Sequence changes in a nanobody modelled against a DUF3768 domain-containing protein

The target was a DUF3768 domain-containing protein from the Agrobacterium tumefaciens complex: MGCAFKQNISGNAAGRAAAIREKNDAFRKSLSSGRVVLTPGVTNLNADHQRAVISGMKDFDDFSTDNDPYGEHDFGAVTVEDAVFFWKIDYYDLDLQFGSSDPADDDVTCRVLTIMRADEY

The starting nanobody, numbered sequentially rather than by an antibody scheme, was: QVQLVESGGGLAKPGGSLRLSCVATGTFYYKLAPGWYRQAPGKDRELVAEIVIIISFNYADSVKGRFTISRDDAKNAVYLQMSDLKSEDTAVYYCNILVLDKPRYPHGLKNYWGQGTRVTVSS

Computed backbone of the complex, before any changes:
């Protein structure tokens, strides 16, 4: 499934952050339940190099209050052969036109994971 | 502007095969996240198959093992090979691509759809 449909659920702020984090982690590791986009700096890599970047992204767990202040696990970096790549999850509405009104609610959110070279950021 | 043109739909019998094609024309930075969606009468549009990265694909559970998505970048084309067709595969099939809008982050996105090609599976 690309983007899911329909249920209105809300929770407290800590529960919302945890729900968002769980959804982001699942998406990053499965590459399903959202849209994945690669920038030219990634699409121009050969297949083995792309696999290394993706694997590094899936294995990333170096989150801290400095790089992940809201605990959402929506951004990180991976180094492959001395080049740095970033990955970022953004929350869009279902039509991919505007930001989501509620990132904890899959009925109104389409997650987009962008994988890019650091100099494309 | 990008335009998507689907072809290859039509009438098939249960157990038969069809191959859908989608050709992209126009100006775009990159063709990204190509996929096929379908919409049966009275139902919402659903993902059938998509190419996530060079080696990673997503398929709807109902089509796994029967449908294969592929791409030919030299022709700017995306294909859906459909085998072992079933009556529940009857739908209008739409090609979709997600294209980067800007060269730098936040890259922005443009979401393009084809006009649709009808697939009917009936005995």

All structures and effects on binding were computed, not measured.

The first mutant combined Y30F in CDR1, I53G in CDR2 and H107G in CDR3. Binder Tyr30 had rested on target Pro40, Ile53 on target Leu38 and Ile54, and His107 on target Thr39 and Glu120. As a variant of the starting design, it was predicted to be a far weaker binder. No reliable binding pose emerged. The glycines probably removed packing and loosened two loops, although no change was isolated.

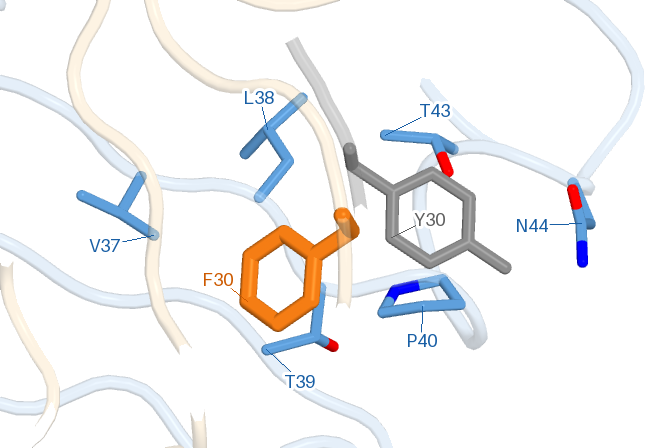
Y30F near target Val37 to Asn44, with the old side chain in gray, the new one in orange and target residues in blue. Dashes in these pictures mark polar contacts in a single prediction; the discussion ignores those that don't recur across predictions.

Y105R replaced a CDR3 tyrosine that lay against target Lys88, Asp90, Met116 and Tyr121, hydrogen-bonded to Asp90 and shared a backbone hydrogen bond with Glu120. Predicted binding after this change was far weaker. The nanobody could not be placed with confidence, suggesting that flexible, charged arginine was a poor substitute for the phenol ring in this background.

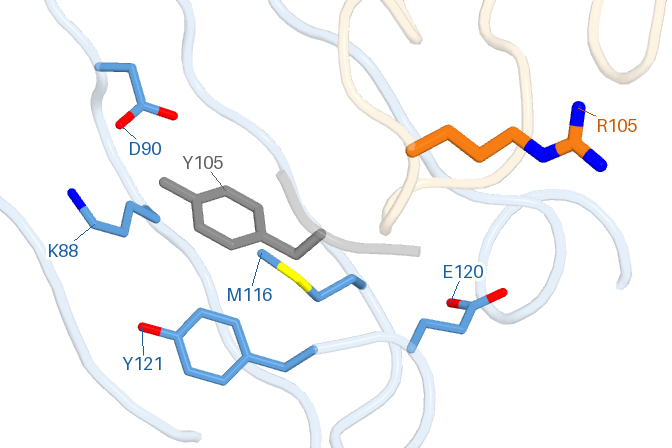
Y105R laid onto the earlier design's pose, with target Lys88, Asp90, Met116, Glu120 and Tyr121.

L109I altered a CDR3 leucine that sat against target Tyr92 and Val112. The change was predicted to favor binding, and this mutant became the running best. Ile109 lightly brushed target Val37, Tyr92, Leu96, Val112 and Thr114. Branching nearer the backbone may have suited this largely hydrophobic patch, but such faint contacts did not clearly explain the gain.

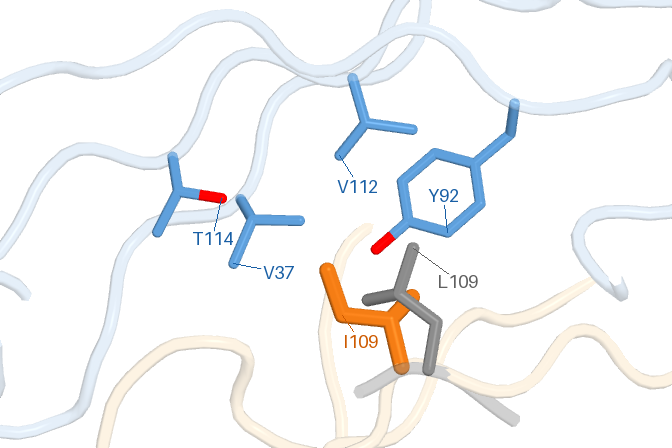
L109I among target Val37, Tyr92, Val112 and Thr114.

N111Q lengthened a CDR3 side chain that touched target Leu96. The mutant was computed to be a stronger binder and became the running best. Gln111 kept that contact and added a hydrogen bond to target Arg35, plausibly because the extra methylene brought its amide within reach.

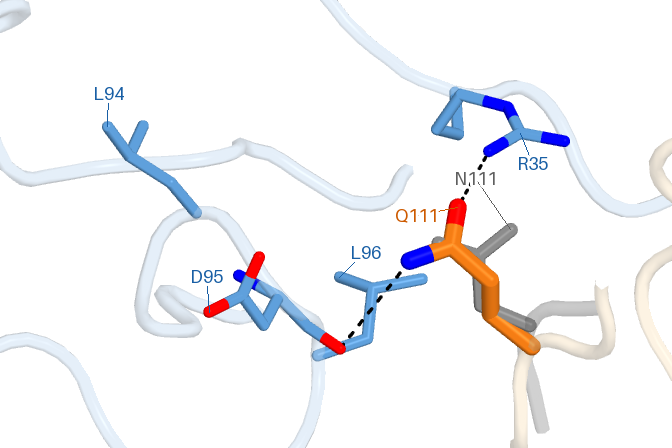
N111Q beside target Arg35, Leu94, Asp95 and Leu96.

Y105H put a smaller ring in place of the binder tyrosine that bonded to target Asp90 and lay against Lys88, Met116 and Tyr121. Modelled binding was far weaker, and the running best stood. The pose shifted, leaving His105 with only a backbone hydrogen bond to target Lys88. Binder Pro103 gained contacts, but Tyr29, Tyr30 and Leu100 lost theirs with target Pro40, Thr43 and Val37, respectively. Histidine was probably too short to reproduce the tyrosine's interactions.

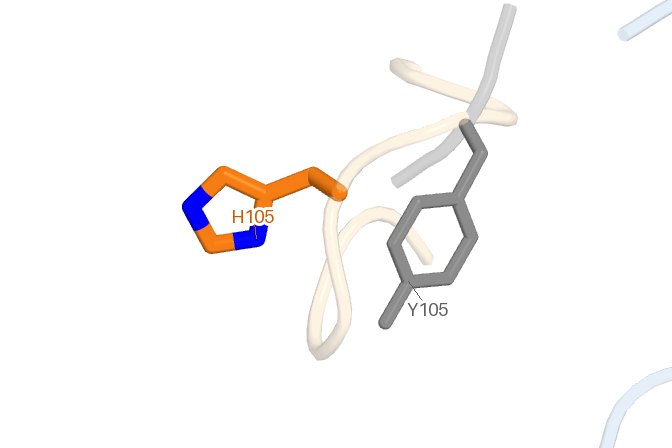
Y105H, with the old binder laid onto the new pose.

Y30W, L32Y, I54S and L98E were made together. Binder Tyr30 had touched target Pro40 and bonded to Thr43, while Leu32 met target Val37, Ile54 met target Ala47 and Gln50, and Leu98 met target Arg35. The set was predicted to disfavor binding strongly and was discarded. No dependable pose was found. Larger rings may have crowded CDR1 while the polar replacements gave up nonpolar packing.

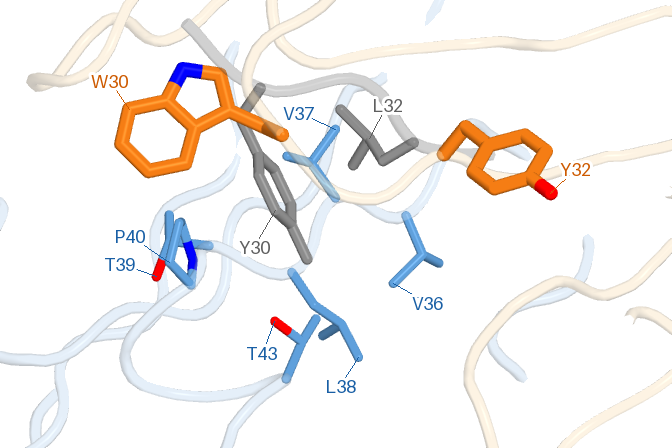
Y30W and L32Y near target Val36 to Pro40 and Thr43.

Another mutant carried Y30M, A33D, I109L and Q111I. Binder Tyr30 had engaged target Pro40 and Thr43, Ala33 had grazed target Arg35 and Val36, Ile109 had brushed the patch around target Tyr92, and Gln111 had contacted target Arg35 and Leu96. It was modelled as a far weaker binder than the running best and was dropped. Asp33 formed a salt bridge with target Arg35, but Met30 and Ile111 offered packing without their predecessors' hydrogen bonds. Undoing both earlier gains probably contributed.

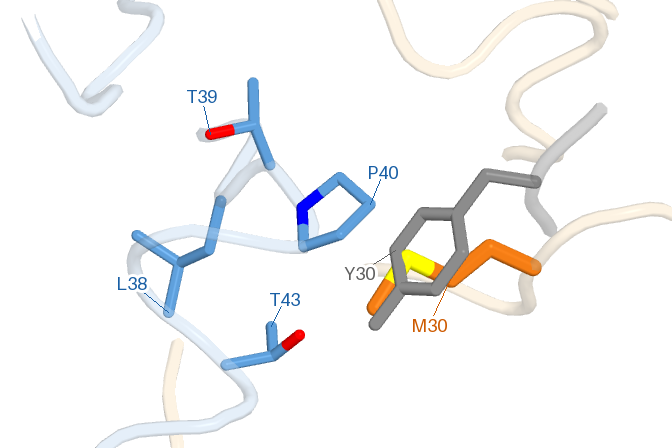
Y30M beside target Leu38, Thr39, Pro40 and Thr43.

Y105R was tried again, now alongside Ile109 and Gln111, with the binder tyrosine still bonded to target Asp90 and Glu120 and seated against Lys88, Met116 and Tyr121. Predicted binding was again far weaker, and tyrosine was retained. The pose was uncertain, implying that the two accepted CDR3 changes could not compensate.

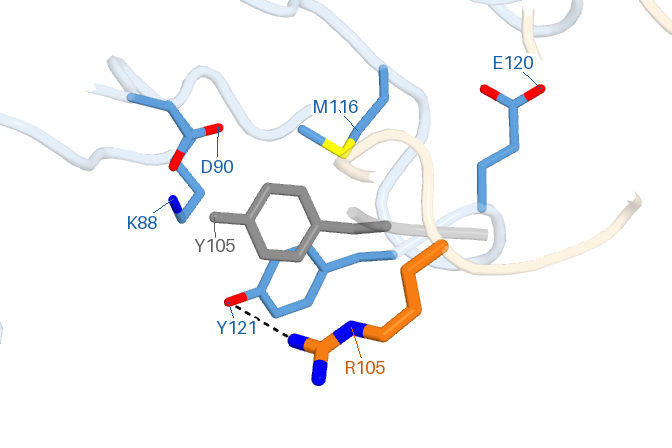
Y105R with target Lys88, Asp90, Met116, Glu120 and Tyr121.

L32N exchanged a CDR1 leucine resting on target Val37 for a polar residue of similar size. The change had a neutral influence on predicted binding and was not adopted. Asn32 kept the Val37 contact and bonded to the backbone of target Leu38. Elsewhere, binder Leu98 reached target Leu96, while His107 lost its bond to the target Glu120 backbone, so gains and losses may have cancelled.

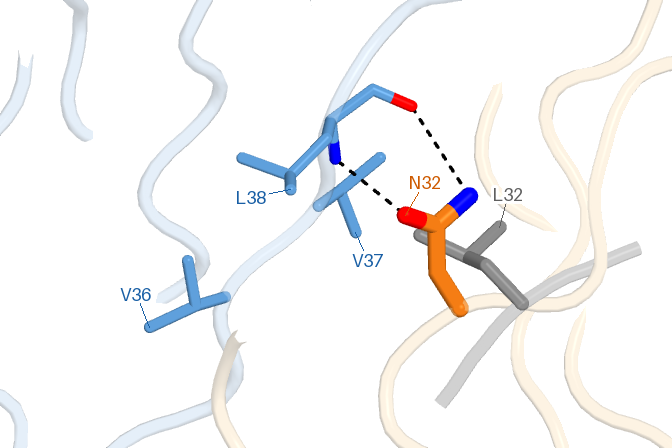
L32N along target Val36, Val37 and Leu38.

I54G and N58K in CDR2 were combined with D101L and H107S in CDR3. Binder Ile54 had lain on target Ala47 and Gln50, and His107 had engaged target Thr39 and the Glu120 backbone, whereas Asn58 and Asp101 had no lasting contacts. The mutant was predicted to be a far weaker binder and was set aside. Lys58 bonded to the backbone of target Leu31 and Gly34, but Gly54 only skimmed the target, and Leu101 and Ser107 found no steady partner. Binder Tyr29 and Leu100 also lost packing, and together these losses probably outweighed the new bonds.

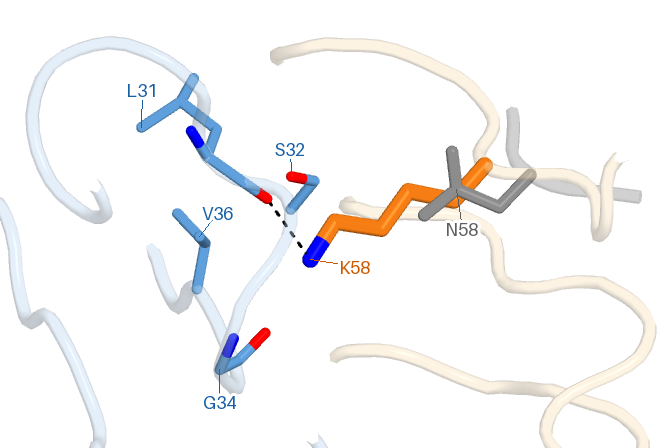
N58K near target Leu31, Ser32, Gly34 and Val36.

Y105F removed only the hydroxyl from the binder tyrosine that bonded to target Asp90 and lay against Lys88, Met116 and Tyr121. Computed binding afterward was far weaker, and the change was rejected. Phe105 kept the backbone bond to target Glu120, but its ring moved to Thr39, Pro40 and Thr114, and CDR1 lost contacts with target Pro40 and Thr43. The hydroxyl therefore appeared to hold the ring in place.

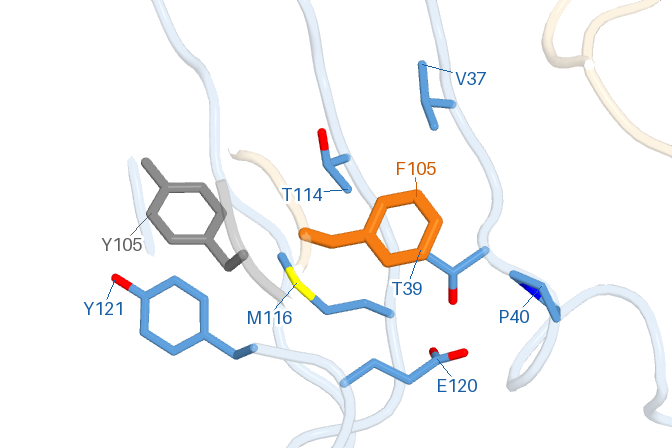
Y105F with target Val37, Thr39, Pro40, Thr114, Met116, Glu120 and Tyr121.

N96S shortened a CDR3 residue that hydrogen-bonded to target Arg35. The change was predicted to disfavor binding and was not kept. Ser96 made no persistent contact, presumably because it could not reach the arginine, and binder Gln111 lost its packing against target Leu96.

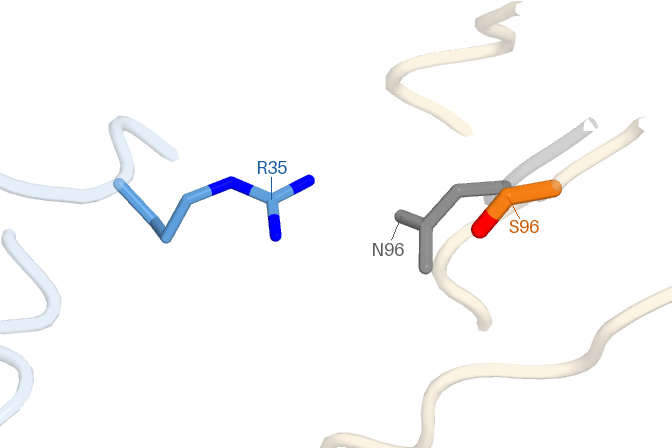
N96S beside target Arg35.

Y30H, L32N, N58K and Y105R were introduced together. Binder Tyr30 had contacted target Pro40 and Thr43, Leu32 had touched target Val37, Asn58 had lacked a steady partner, and Tyr105 had occupied the site around target Asp90. This mutant was predicted to be a stronger binder and became the running best. His30 and Asn32 both bonded to the backbone of target Leu38, and His30 also bonded to Thr43 and lay against Thr39 and Pro40. Lys58 touched target Ser32 and bonded to the Gly34 backbone, while binder Glu50 gained a salt bridge to target Arg35. Arg105 rested on target Tyr121, close to the like charge of Lys88. Since Y105R alone had fared badly and L32N alone had been neutral, the combined CDR1 and CDR2 bonds may have made arginine tolerable, but no single change could be credited.

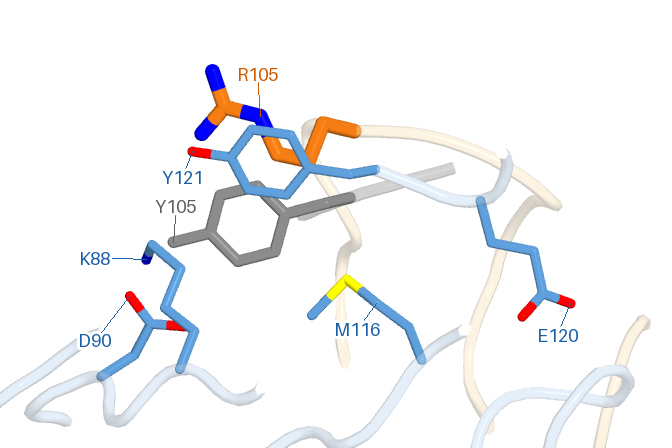
Y105R amid target Lys88, Asp90, Met116, Glu120 and Tyr121.

E50R, I53L and L98S came next. Binder Glu50 had paired with target Arg35, Ile53 had rested on target Leu38 and Ile54, and Leu98 on target Arg35 and Leu96. Predicted binding after these changes was far weaker, and none was kept. No trustworthy pose emerged. Placing a positive charge beside target Arg35 was a likely cause, though lost packing could also have mattered.

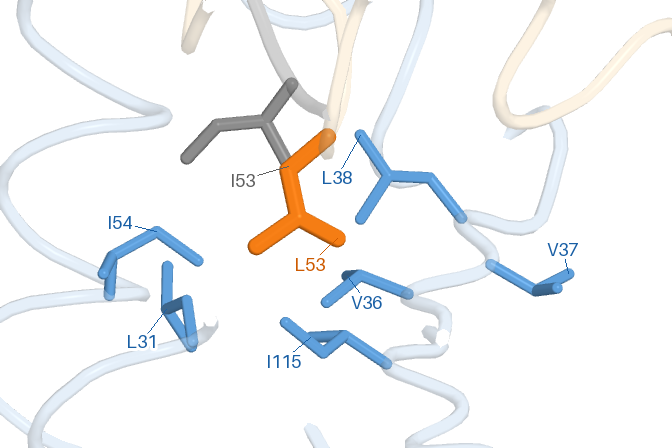
I53L laid onto the earlier design's pose, with target Leu31, Val36 to Leu38, Ile54 and Ile115.

S56L enlarged a CDR2 serine that had no regular contact with the target. Its influence on modelled binding was neutral, and serine stayed. Leu56 reached target Leu31, but binder Leu98 lost contact with target Leu96, perhaps offsetting the added packing.

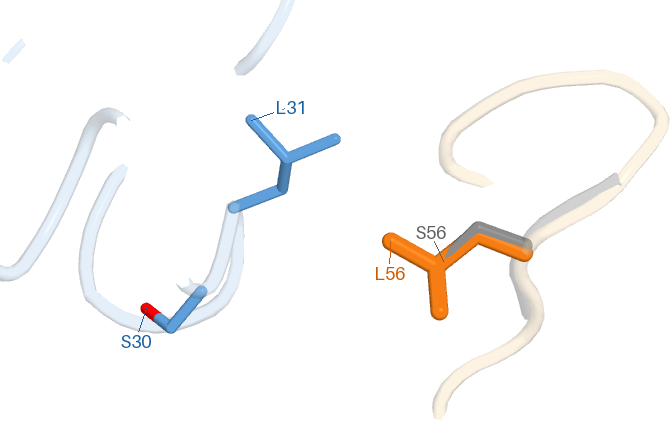
S56L next to target Ser30 and Leu31.

I55L in CDR2 accompanied P103R and R104H in CDR3. Binder Ile55 had lain against target Arg51, while Pro103 had grazed target Glu120 and Arg104 had rested on it. The mutant was computed to be a stronger binder and became the running best. Arg103 formed a salt bridge with target Asp119, and His104 bonded to that residue's backbone while contacting Glu120 and Tyr121. Binder His107 gained packing with target Met116, whereas Leu55 scarcely reached Arg51. A better match to the target's acidic C-terminus was the likely reason, although the changes were not tested separately.

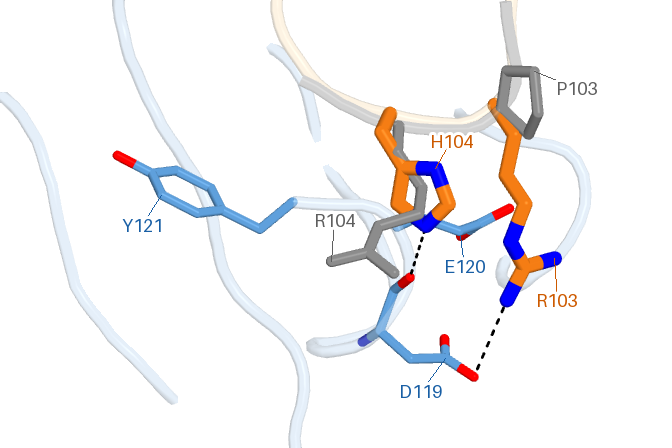
R104H and P103R with target Asp119, Glu120 and Tyr121.

N32I, K58S and Q111F each replaced a hydrogen-bonding residue. Binder Asn32 had bonded to the backbone of target Leu38, Lys58 to that of target Ser32 and Gly34, and Gln111 to target Arg35 and the Asp95 backbone. The combination was predicted to disfavor binding strongly and was discarded. The complex could not be modelled with confidence, possibly because isoleucine and phenylalanine side chains cannot make those bonds and serine lacks lysine's reach.

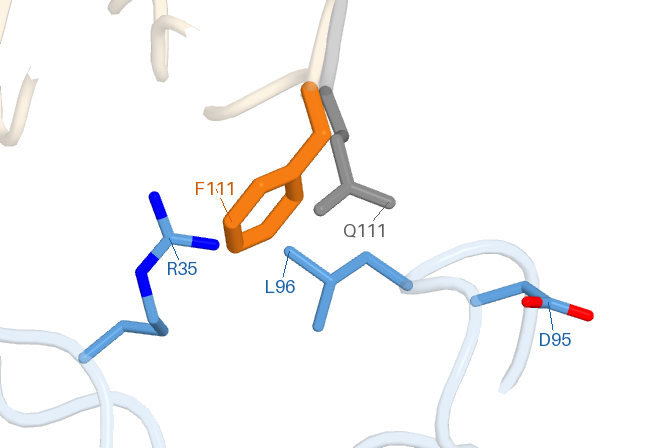
Q111F laid onto the earlier design's pose, with target Arg35, Asp95 and Leu96.

L98V shortened a CDR3 leucine lying against target Arg35 and Leu96. Predicted binding was weaker, and leucine was retained. Val98 only grazed target Arg35, Val37 and Leu96, suggesting that it was too short to fill the space. Binder Arg105 and Pro106 gained contacts, but Arg103 and His104 lost their bonds to target Asp119.

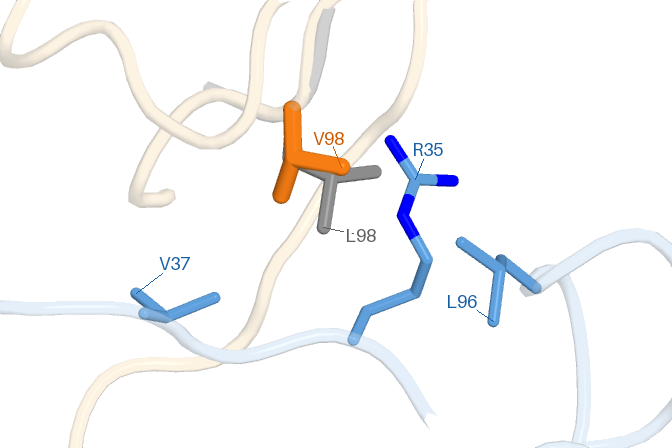
L98V near target Arg35, Val37 and Leu96.

The best design overall carried Y30H, L32N, I55L, N58K, P103R, R104H, Y105R, L109I and N111Q. It had a confidently modelled interface and was predicted to bind far more strongly than the starting nanobody. Its sequence was: QVQLVESGGGLAKPGGSLRLSCVATGTFYHKNAPGWYRQAPGKDRELVAEIVIILSFKYADSVKGRFTISRDDAKNAVYLQMSDLKSEDTAVYYCNILVLDKRHRPHGIKQYWGQGTRVTVSS

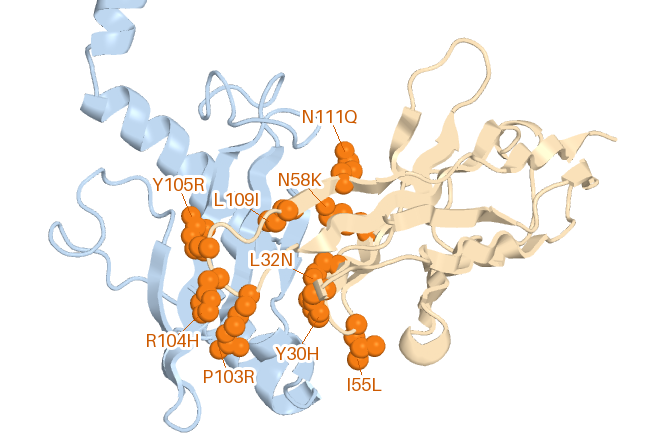
The whole final complex, with the target in pale blue, the binder in pale orange and side chains that differ from the start as orange spheres.

Overall, the predictions favored surrounding target Arg35 with an acid at binder position 50, amides of sufficient reach at 96 and 111, and leucine at 98. The favored design bonded to exposed target backbone through His30, Asn32 and Lys58, and met the acidic C-terminus with Arg103, His104 and His107. Binder Val52, Ile53, Ile54, Leu100 and Ile109 supplied nonpolar packing. Position 105 appeared to need a long side chain able to bond to target Asp90. Tyrosine outperformed every single replacement tried, and arginine, which formed a salt bridge with Asp90 in the final model, was accepted only alongside changes in CDR1 and CDR2. The predictions argued against shortening residue 96 or 98 and against replacing Tyr105 on its own. Less certainly, because those changes came in groups, they also argued against reversing the charge at 50, trimming contact residues to glycine or serine, and making position 111 nonpolar.